# Fitting a Minibinder to a MarR Family Regulator

How does a small protein hold on to a surface where acidic, basic and hydrophobic side chains lie close together? Covering hydrocarbon is generally favorable, but covering a charge strips away its water, and a group that attracts one neighbor may repel the next. This is the problem posed by a largely helical site on our target, a MarR family winged helix-turn-helix transcriptional regulator from Eubacteriales.

Target sequence: MEKDKEFTVARLILRMANQIVKNRNLHVKALGLTTEQADSLLFFLSHENAVINDLKDYLRVTHQTARGIVQRMEGKGVVTTRKSPTDGRYQVVSLSEKGRKMGAILLENGIQTGSRLLHGMTPEQEDLFLQLMQLALENVENHPISSGEGMLPPEIL

Starting minibinder, 82 residues: MKIAEFFRRLREKYNGDPMRHGAAALADLRAYAAENGVDYVDLLLVFVVSHLKKITIEQIEAADKAYPGDPLKMSDRLYEIR

Modelled complex:
């Protein structure tokens, strides 16, 4: 039985997101990376000469956690570190050749994930789907859940 | 067909933004790599670096001239461009 449209849309988006995350985790694991390492690799791919503190801010973790992530990535040969030439307290992180290749593969998988989502759609349907998804995202971000006013408990009414 | 000419045609085909048409552009990369005996991952790296660093076709052409048939060395040169 069909539920109301609003409930159905929200539940479908959650189901799609869960499946996308599951599939990405399998792909990342097959590359020999944790999910945080894959996210960090993509961060360094797009942020040349970033320092560990930049990764900390990006991931919203502690500096100790970010340093540990980078150390493990260096042990896997995907990054190298060096002291900043202007301030020896900072370590600059660079992708190795292996790291750049793995980053490109991760990005390709992201594109193919989108292609699988759009499978069976016409070009016009793809464009509309993207447009509508962007609108929905904006709606969610601009109408955060509850300071209480729009969410009065039914017993008050 | 030289690697730089492939990328020139790729940009023409996709109205200057092949990454926006990502899956189709990736299929074109695979076809070129297979037809020309070029390593796909190395070619993919040129494609990705070129997008992230907003590399011009002229810069790709210069890299191709410097390292003909070697997309890995091309990508290294392109990655170092500011």
């Amino acid at each position: 039985m069909e539920k109301d449209k609003e409930f159905t849309v929200a539940r479908l988006i959650l189901r799609m997101a869960n499946q996308i995350v599951k599939n990405r985790n399998l792909h990342v694991k097959a590359l020999g990376l944790t999910t945080e390492q894959a996210d960090s690799l993509l961060f360094f791919l797009s942020h040349e000469n970033a320092v560990i503190n930049d990764l900390k801010d990006y991931l919203r973790v502690t500096h100790q956690t970010a340093r540990g992530i980078v150390q493990r990535m260096e042990g896997k040969g995907v990054v190298t570190t060096r002291k900043s030439p202007t301030d020896g307290r900072y370590q600059v992180v660079s992708l190795s050749e292996k790291g750049r290749k793995m980053g490109a593969i991760l990005l390709e998988n992201g594109i193919q994930t989108g292609s699988r989502l759009l499978h069976g759609m016409t070009p016009e349907q793809e464009d509309l789907f993207l447009q509508l998804m962007q609108l929905a995202l904006e709606n969610v971000e601009n109408h955060p859940i509850s300071s209480g006013e729009g969410m009065l408990p039914p017993e008050i009414l | 067909m030289k690697i730089a000419e492939f990328f020139r045609r790729l940009r023409e085909k996709y109205n200057g933004d092949p990454m926006r048409h990502g899956a189709a552009a990736l299929a074109d990369l695979r076809a070129y790599a297979a037809e020309n005996g070029v390593d796909y991952v190395d070619l993919l790296l040129v494609f990705v670096v070129s997008h992230l660093k907003k590399i011009t076709i002229e810069q790709i052409e210069a890299a191709d001239k410097a390292y003909p048939g070697d997309p890995l060395k091309m990508s290294d040169r392109l990655y170092e461009i500011r």

All structures and outcomes here are computed predictions rather than measurements, and real binding may differ. Each round makes one or more mutations in the binder and compares the variant with the working design, meaning the best design so far.

## Round 1

Problem: Classify the effect of Tyr79Phe on binding to the target as increased, decreased, or unchanged.

Solution: Predicted binding is essentially unchanged. Tyr79, in binder helix 5, rests against target Arg100, and phenylalanine does the same. The ring appears sufficient for this contact without its hydroxyl. The starting sequence remains the working design.

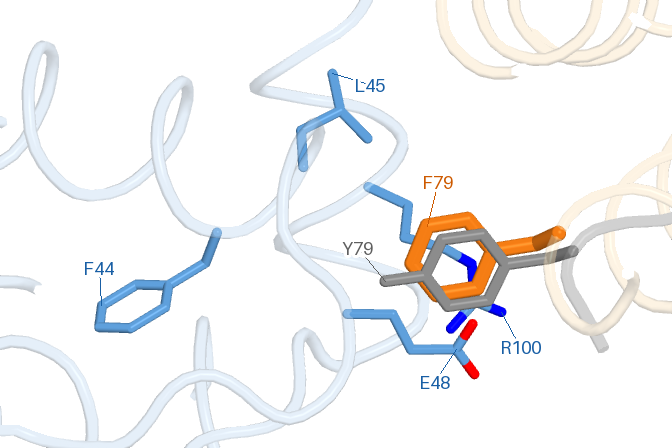
Tyr79Phe, with the old side chain in gray, the new one in orange, and target Phe44, Leu45, Glu48 and Arg100 in blue. The close-ups each come from a single predicted structure, whose polar contacts are dashed; the discussion ignores those that don't recur across predictions.

## Round 2

Problem: Would Val41Glu/Lys53Leu help or hurt the interaction with the target?

Solution: It is predicted to hurt, so neither mutation is kept. In binder helix 3, Val41 lies against target Lys101, whereas glutamate finds no lasting partner. Leucine at 53 trades a salt bridge to target Glu48 for contact with target Ser46. Either loss could be responsible.

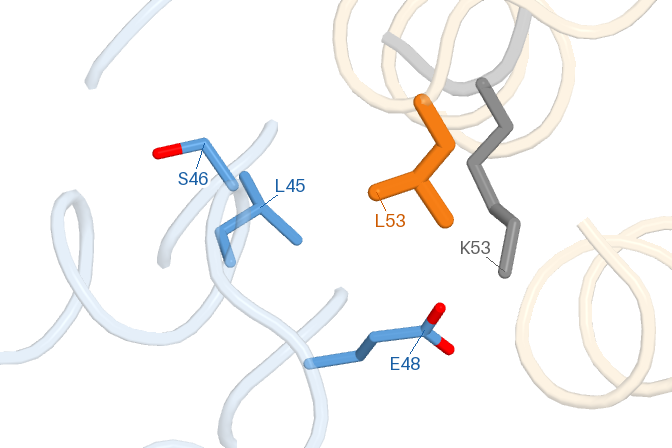
Lys53Leu beside target Leu45, Ser46 and Glu48.

## Round 3

Problem: Is the Leu45Asp variant worse at binding the target than the working design?

Solution: Yes, it is predicted to be far worse, and we set it aside. The binder's Leu45, in helix 3, leans on target Arg100, and aspartate turns that contact into a salt bridge. Attractive as that sounds, the ion pair probably cannot repay the cost of drawing a carboxylate out of water into this part of the interface.

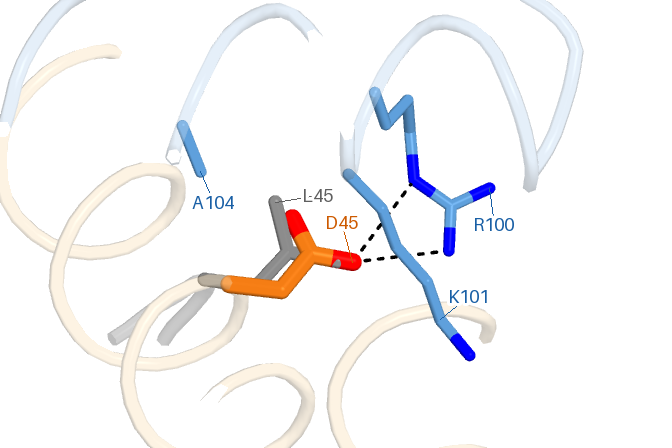
Leu45Asp with target Arg100, Lys101 and Ala104.

## Round 4

Problem: Would Leu26Arg/Asp42Ala hurt the binder's grip on the target?

Solution: Yes, it is expected to weaken binding greatly and is dropped. In the working design, Leu26 of helix 2 covers target Glu108 and Ile111, while Asp42 of helix 3 forms a salt bridge with target Lys101. The variant cannot be placed reliably on the target, so its contacts are unknown. Adding charge at a hydrophobic contact and removing an ion pair are both plausible causes.

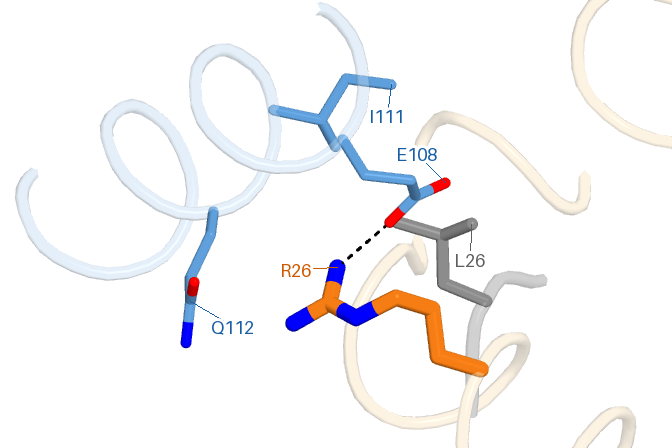
Leu26Arg with target Glu108, Ile111 and Gln112.

## Round 5

Problem: Classify the Asp76Asn variant as affinity-enhancing, affinity-reducing, or neutral toward the target.

Solution: Affinity-enhancing, by prediction. Asp76, in binder helix 5, forms a salt bridge with target Arg100 but also sits near the negative charge of target Glu97. Asparagine hydrogen-bonds to both. Its neutral amide can donate as well as accept, which likely turns a repulsive neighbor into a partner. Asp76Asn joins the working design.

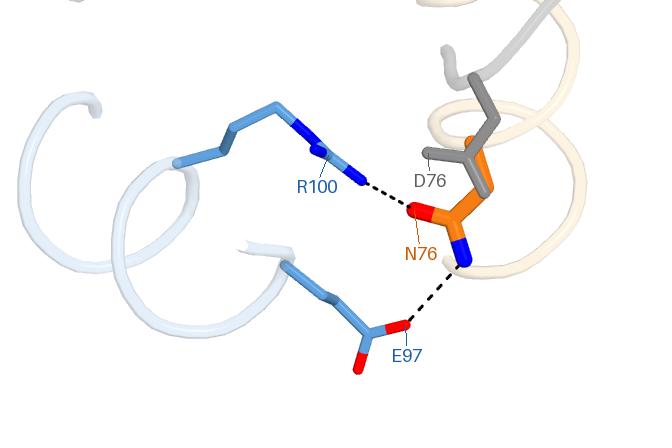
Asp76Asn beside target Glu97 and Arg100.

## Round 6

Problem: Is Arg30Ile deleterious to binding of the target?

Solution: Yes, it is predicted to be deleterious. Arg30 reaches from binder helix 2 to make a salt bridge with target Glu108. Isoleucine, shorter and uncharged, makes no persistent contact, and the missing ion pair is the likely cost. Arginine stays.

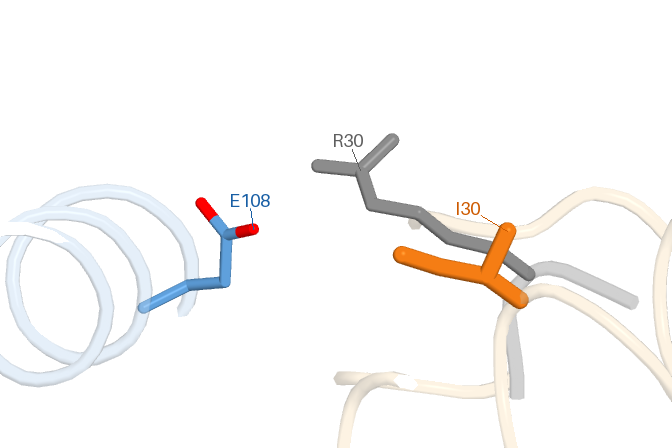
Arg30Ile with target Glu108.

## Round 7

Problem: Does Ile55Val leave binding to the target increased, decreased, or unchanged?

Solution: About unchanged, as modelled. Position 55 lies in a binder loop, where neither side chain holds a steady contact with the target, so removing one carbon presumably goes unnoticed at the interface. The working design keeps isoleucine.

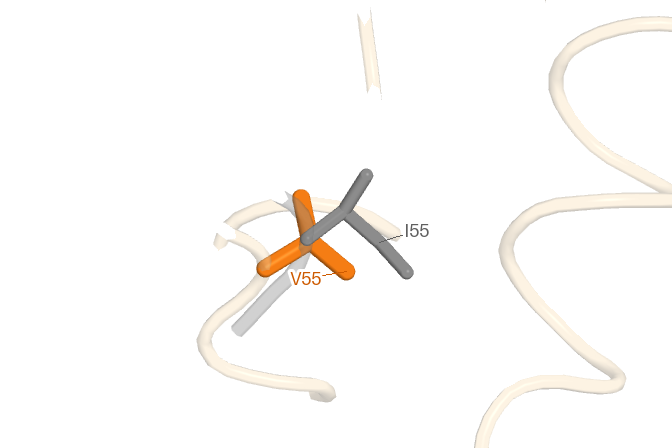
Ile55Val, with no target residue near enough to be drawn.

## Round 8

Problem: Would Ala23Ile help or hurt the interaction?

Solution: Hurt, according to the prediction. Ala23, in binder helix 2, only grazes target Ile111 and Ser115, while isoleucine presses against target Gln112 and Ser115. Both of those partners are polar, so the branched hydrocarbon may crowd them or screen them from water without offering a hydrogen bond. Alanine is retained.

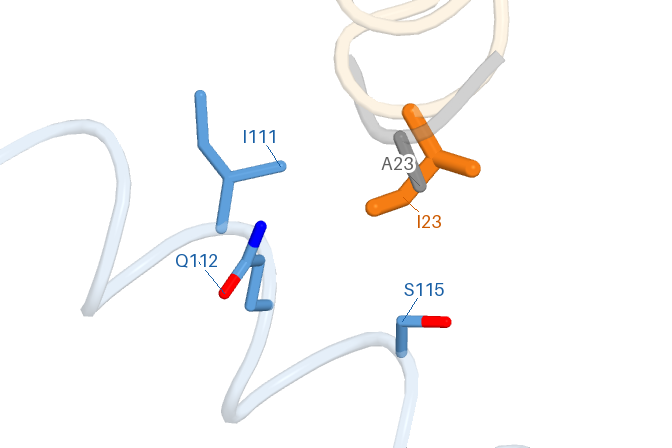
Ala23Ile beside target Ile111, Gln112 and Ser115.

## Round 9

Problem: Does Leu26His/Asp42Tyr bind the target less well than the working design?

Solution: Yes, its computed binding is far worse, and it is discarded. Histidine still meets target Glu108 and Ile111, but is more polar than leucine. Tyrosine touches target Lys101 without replacing the salt bridge. Elsewhere, binder Leu72 loses contact with target Lys101, and binder Asn76 loses its hydrogen bond to target Glu97. We cannot divide the blame between the two mutations.

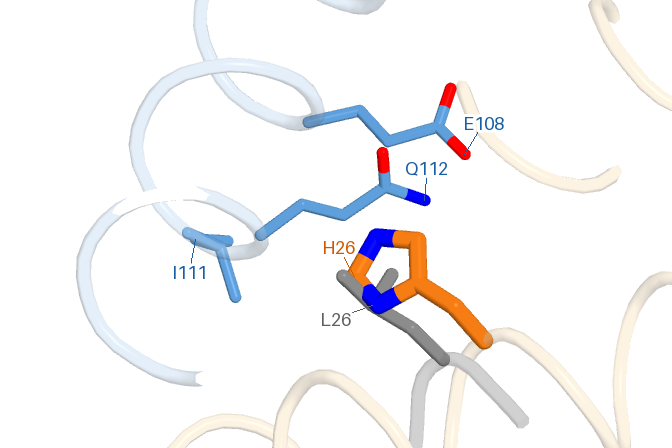
Leu26His with target Glu108, Ile111 and Gln112.

## Round 10

Problem: Would Leu44Ile/Tyr79His loosen the binder's grip?

Solution: No, binding is expected to hold steady. Isoleucine at 44, in binder helix 3, keeps leucine's contacts with target Ala104 and Glu108. Histidine at 79 stays against target Arg100 and adds a hydrogen bond to it. Binder Leu45 gains contact with target Ala104 as binder Val48 loses it, and binder Val41 and Leu72 part from target Lys101. Gains and losses may cancel, and the working design stands.

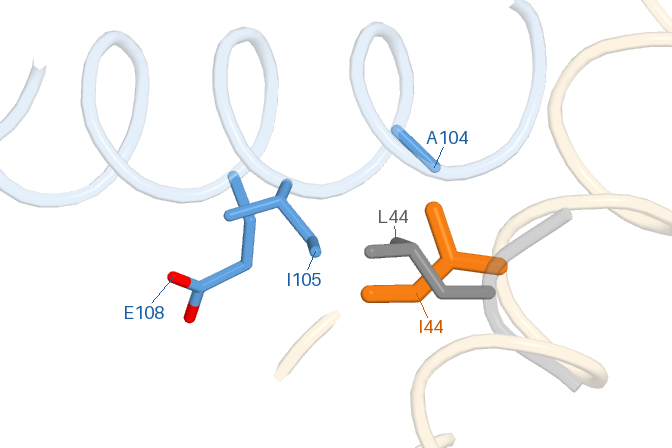
Leu44Ile beside target Ala104, Ile105 and Glu108.

## Round 11

Problem: Is Leu26Arg/Leu44Lys affinity-enhancing, affinity-reducing, or neutral?

Solution: Strongly affinity-reducing in the prediction, so both leucines stay. Together they cover target Ala104, Glu108 and Ile111, whereas the variant has no dependable bound arrangement. Positive charges might seem a natural match for a glutamate, but this stretch probably favors hydrocarbon packed against the glutamate's carbon chain and its nonpolar neighbors. Neither mutation is tested alone here.

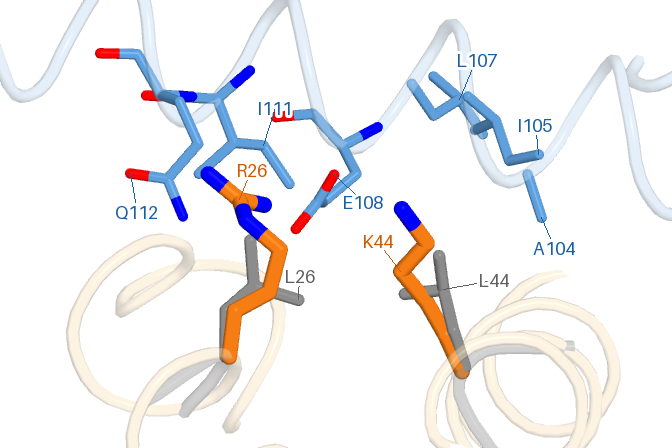
Leu26Arg/Leu44Lys laid onto the working design's pose, with target Ala104, Ile105, Leu107, Glu108, Ile111 and Gln112.

## Round 12

Problem: Is Leu45Thr/Leu52Phe deleterious to binding?

Solution: No, it is predicted to be advantageous, and both mutations enter the working design. Threonine at binder position 45 keeps contact with target Arg100 but gives up target Lys101. Farther along helix 3, binder Leu52 touches only the target's Leu45, while phenylalanine also reaches target Ser46 and Leu107.

Other binder residues gain contacts too: Met19 meets target Leu107, Asn76 settles against target Glu97, and Tyr79 hydrogen-bonds to the backbone of target Leu95. The ring may fill a largely hydrophobic patch more completely, but the credit belongs to the pair.

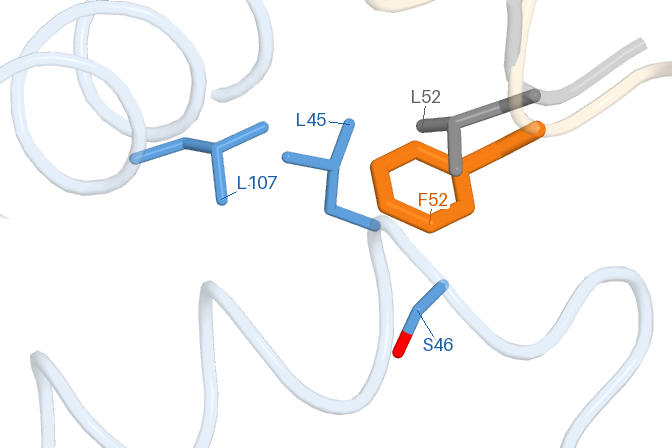
Leu52Phe with target Leu45, Ser46 and Leu107.

## Round 13

Problem: Classify binding after Leu44Val as increased, decreased, or unchanged.

Solution: Computed binding is roughly unchanged. The shorter valine keeps contact with target Ala104 and loses target Glu108, while binder Leu72 regains target Lys101. Position 44 seems to tolerate several aliphatic shapes, and leucine remains.

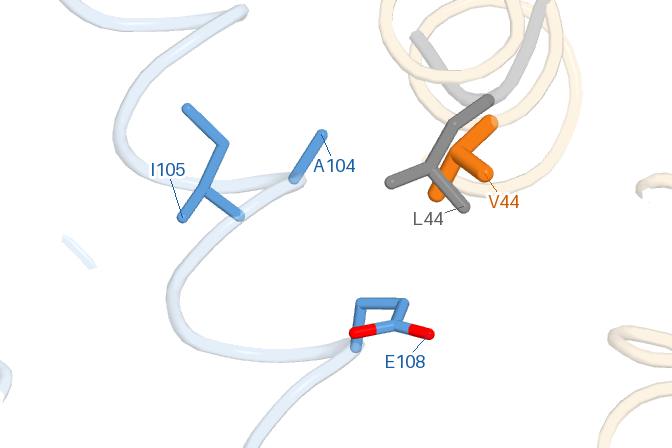
Leu44Val beside target Ala104, Ile105 and Glu108.

## Round 14

Problem: Would Val48Phe/Arg82Trp help or hurt the interaction?

Solution: Neither, really, as modelled. Val48, in binder helix 3, touches target Leu45, Ala104 and Leu107, and phenylalanine exchanges the first of these for target Ile111. The binder's terminal Arg82 lies near the target's own Arg82; tryptophan removes that pairing of like charges and just brushes target Glu48. Any benefit may be offset as binder Met19 and Leu44 lose target Leu107 and Ala104, respectively. Neither mutation is carried forward.

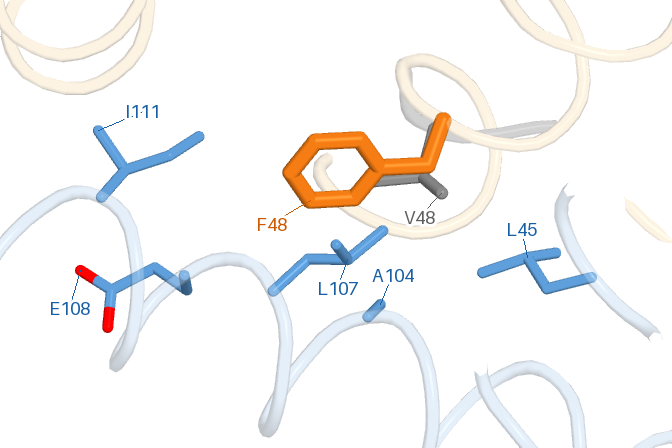
Val48Phe with target Leu45, Ala104, Leu107, Glu108 and Ile111.

## Round 15

Problem: Is the Asn76Leu variant worse at binding than the working design?

Solution: Yes, far worse by prediction. Asparagine lies against target Glu97 and hydrogen-bonds to both it and target Arg100. Leucine, though similar in size, merely rests on the arginine. A nonpolar group probably serves these two charged neighbors poorly, and asparagine stays.

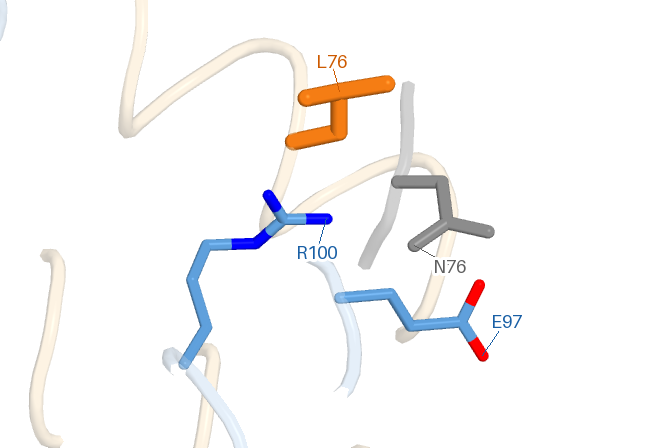
Asn76Leu beside target Glu97 and Arg100.

## Round 16

Problem: Would Leu72Val hurt the binder's grip on the target?

Solution: No, predicted binding holds steady. Leu72, in binder helix 5, touches target Glu97, and valine preserves that contact, so the extra length appears unnecessary. The working design is left as it is.

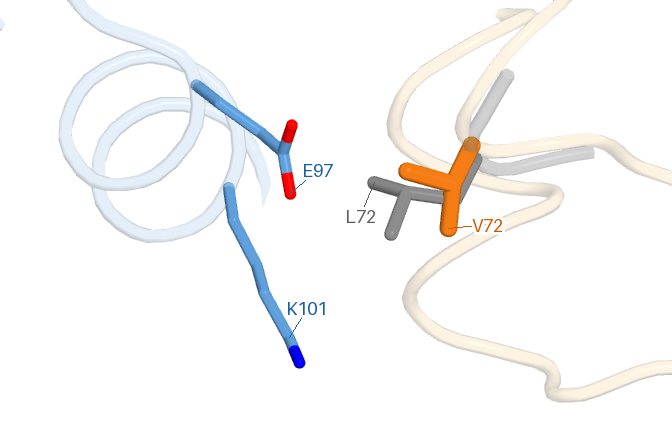
Leu72Val with target Glu97 and Lys101.

## Round 17

Problem: Classify Met19Phe/Lys53Arg as affinity-enhancing, affinity-reducing, or neutral.

Solution: Neutral in the prediction, and not adopted. At binder loop position 19, phenylalanine meets target Leu107 just as methionine does. Arginine at 53 touches target Glu48 without lysine's salt bridge, but the binder's Arg82 now forms one with that glutamate, which may compensate.

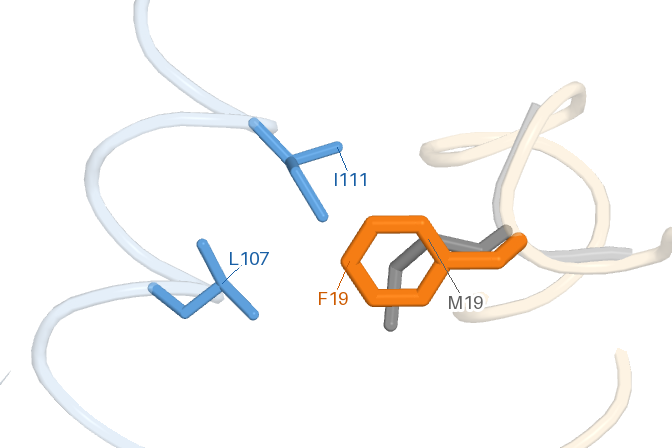
Met19Phe from the double mutant, with target Leu107 and Ile111.

## Round 18

Problem: Is Asn76Tyr deleterious to binding of the target?

Solution: Yes, it is predicted to be severely deleterious. The hydrogen bonds to target Glu97 and Arg100 disappear, leaving only a glancing contact with the arginine. Tyrosine has a polar hydroxyl, but its rigid ring likely carries that group too far out to stand in for the amide. We keep asparagine.

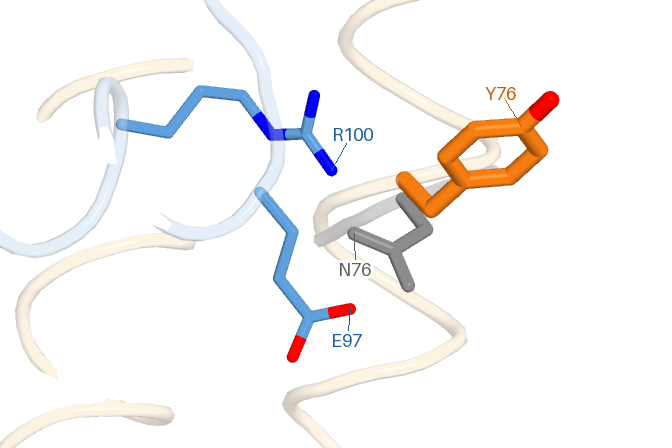
Asn76Tyr beside target Glu97 and Arg100.

## Round 19

Problem: With Met19Phe alone, is binding increased, decreased, or unchanged?

Solution: Expected binding is about unchanged. Both side chains lie against target Leu107, suggesting that a flexible thioether and an aromatic ring cover it about equally well. Methionine remains.

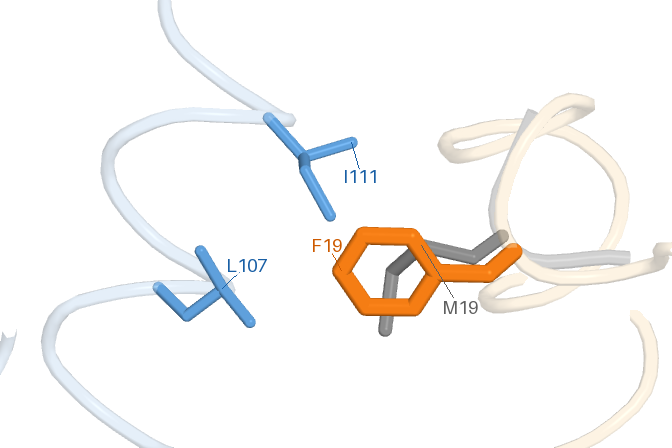
Met19Phe alone, with target Leu107 and Ile111.

## What this target wants from a binder

The best design of the series carries Leu45Thr/Leu52Phe/Asp76Asn. It is predicted to bind far better than the start, and its interface is modelled with confidence.

Final sequence: MKIAEFFRRLREKYNGDPMRHGAAALADLRAYAAENGVDYVDLLTVFVVSHFKKITIEQIEAADKAYPGDPLKMSNRLYEIR

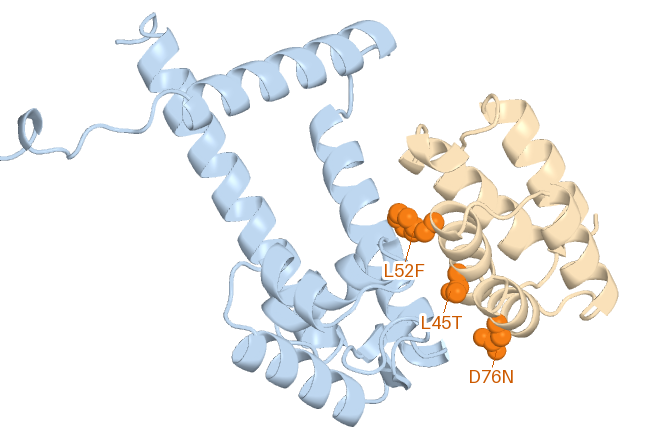
The final complex, with the target in pale blue, the binder in pale orange, and the side chains that differ from the start as orange spheres.

The predictions favor an uncharged, mostly hydrophobic center. Binder Leu26, Leu44, Val48 and Phe52 cover target Leu45, Ala104, Leu107, Glu108 and Ile111, with phenylalanine at 52 favored in combination with threonine at binder position 45.

Around that center, they favor closely matched polar groups. The clearest case is binder position 76, where a small neutral amide bridges target Glu97 and Arg100; aspartate does less well, and leucine and tyrosine do far worse. They also favor keeping the salt bridge from binder Arg30 to target Glu108. Those from binder Asp42 to target Lys101 and binder Lys53 to target Glu48 may matter too, though the evidence comes only from paired mutations. Binder positions 19, 44, 55, 72 and 79 accept the conservative changes tried, with little predicted effect.

The predictions argue against aspartate at binder position 45 and a bulky isoleucine at 23. Charged or polar replacements for binder Leu26 also look risky, although each is seen only alongside another mutation. On this surface, a new contact or even a new salt bridge can accompany weaker predicted binding, so each side chain has to suit all of its neighbors.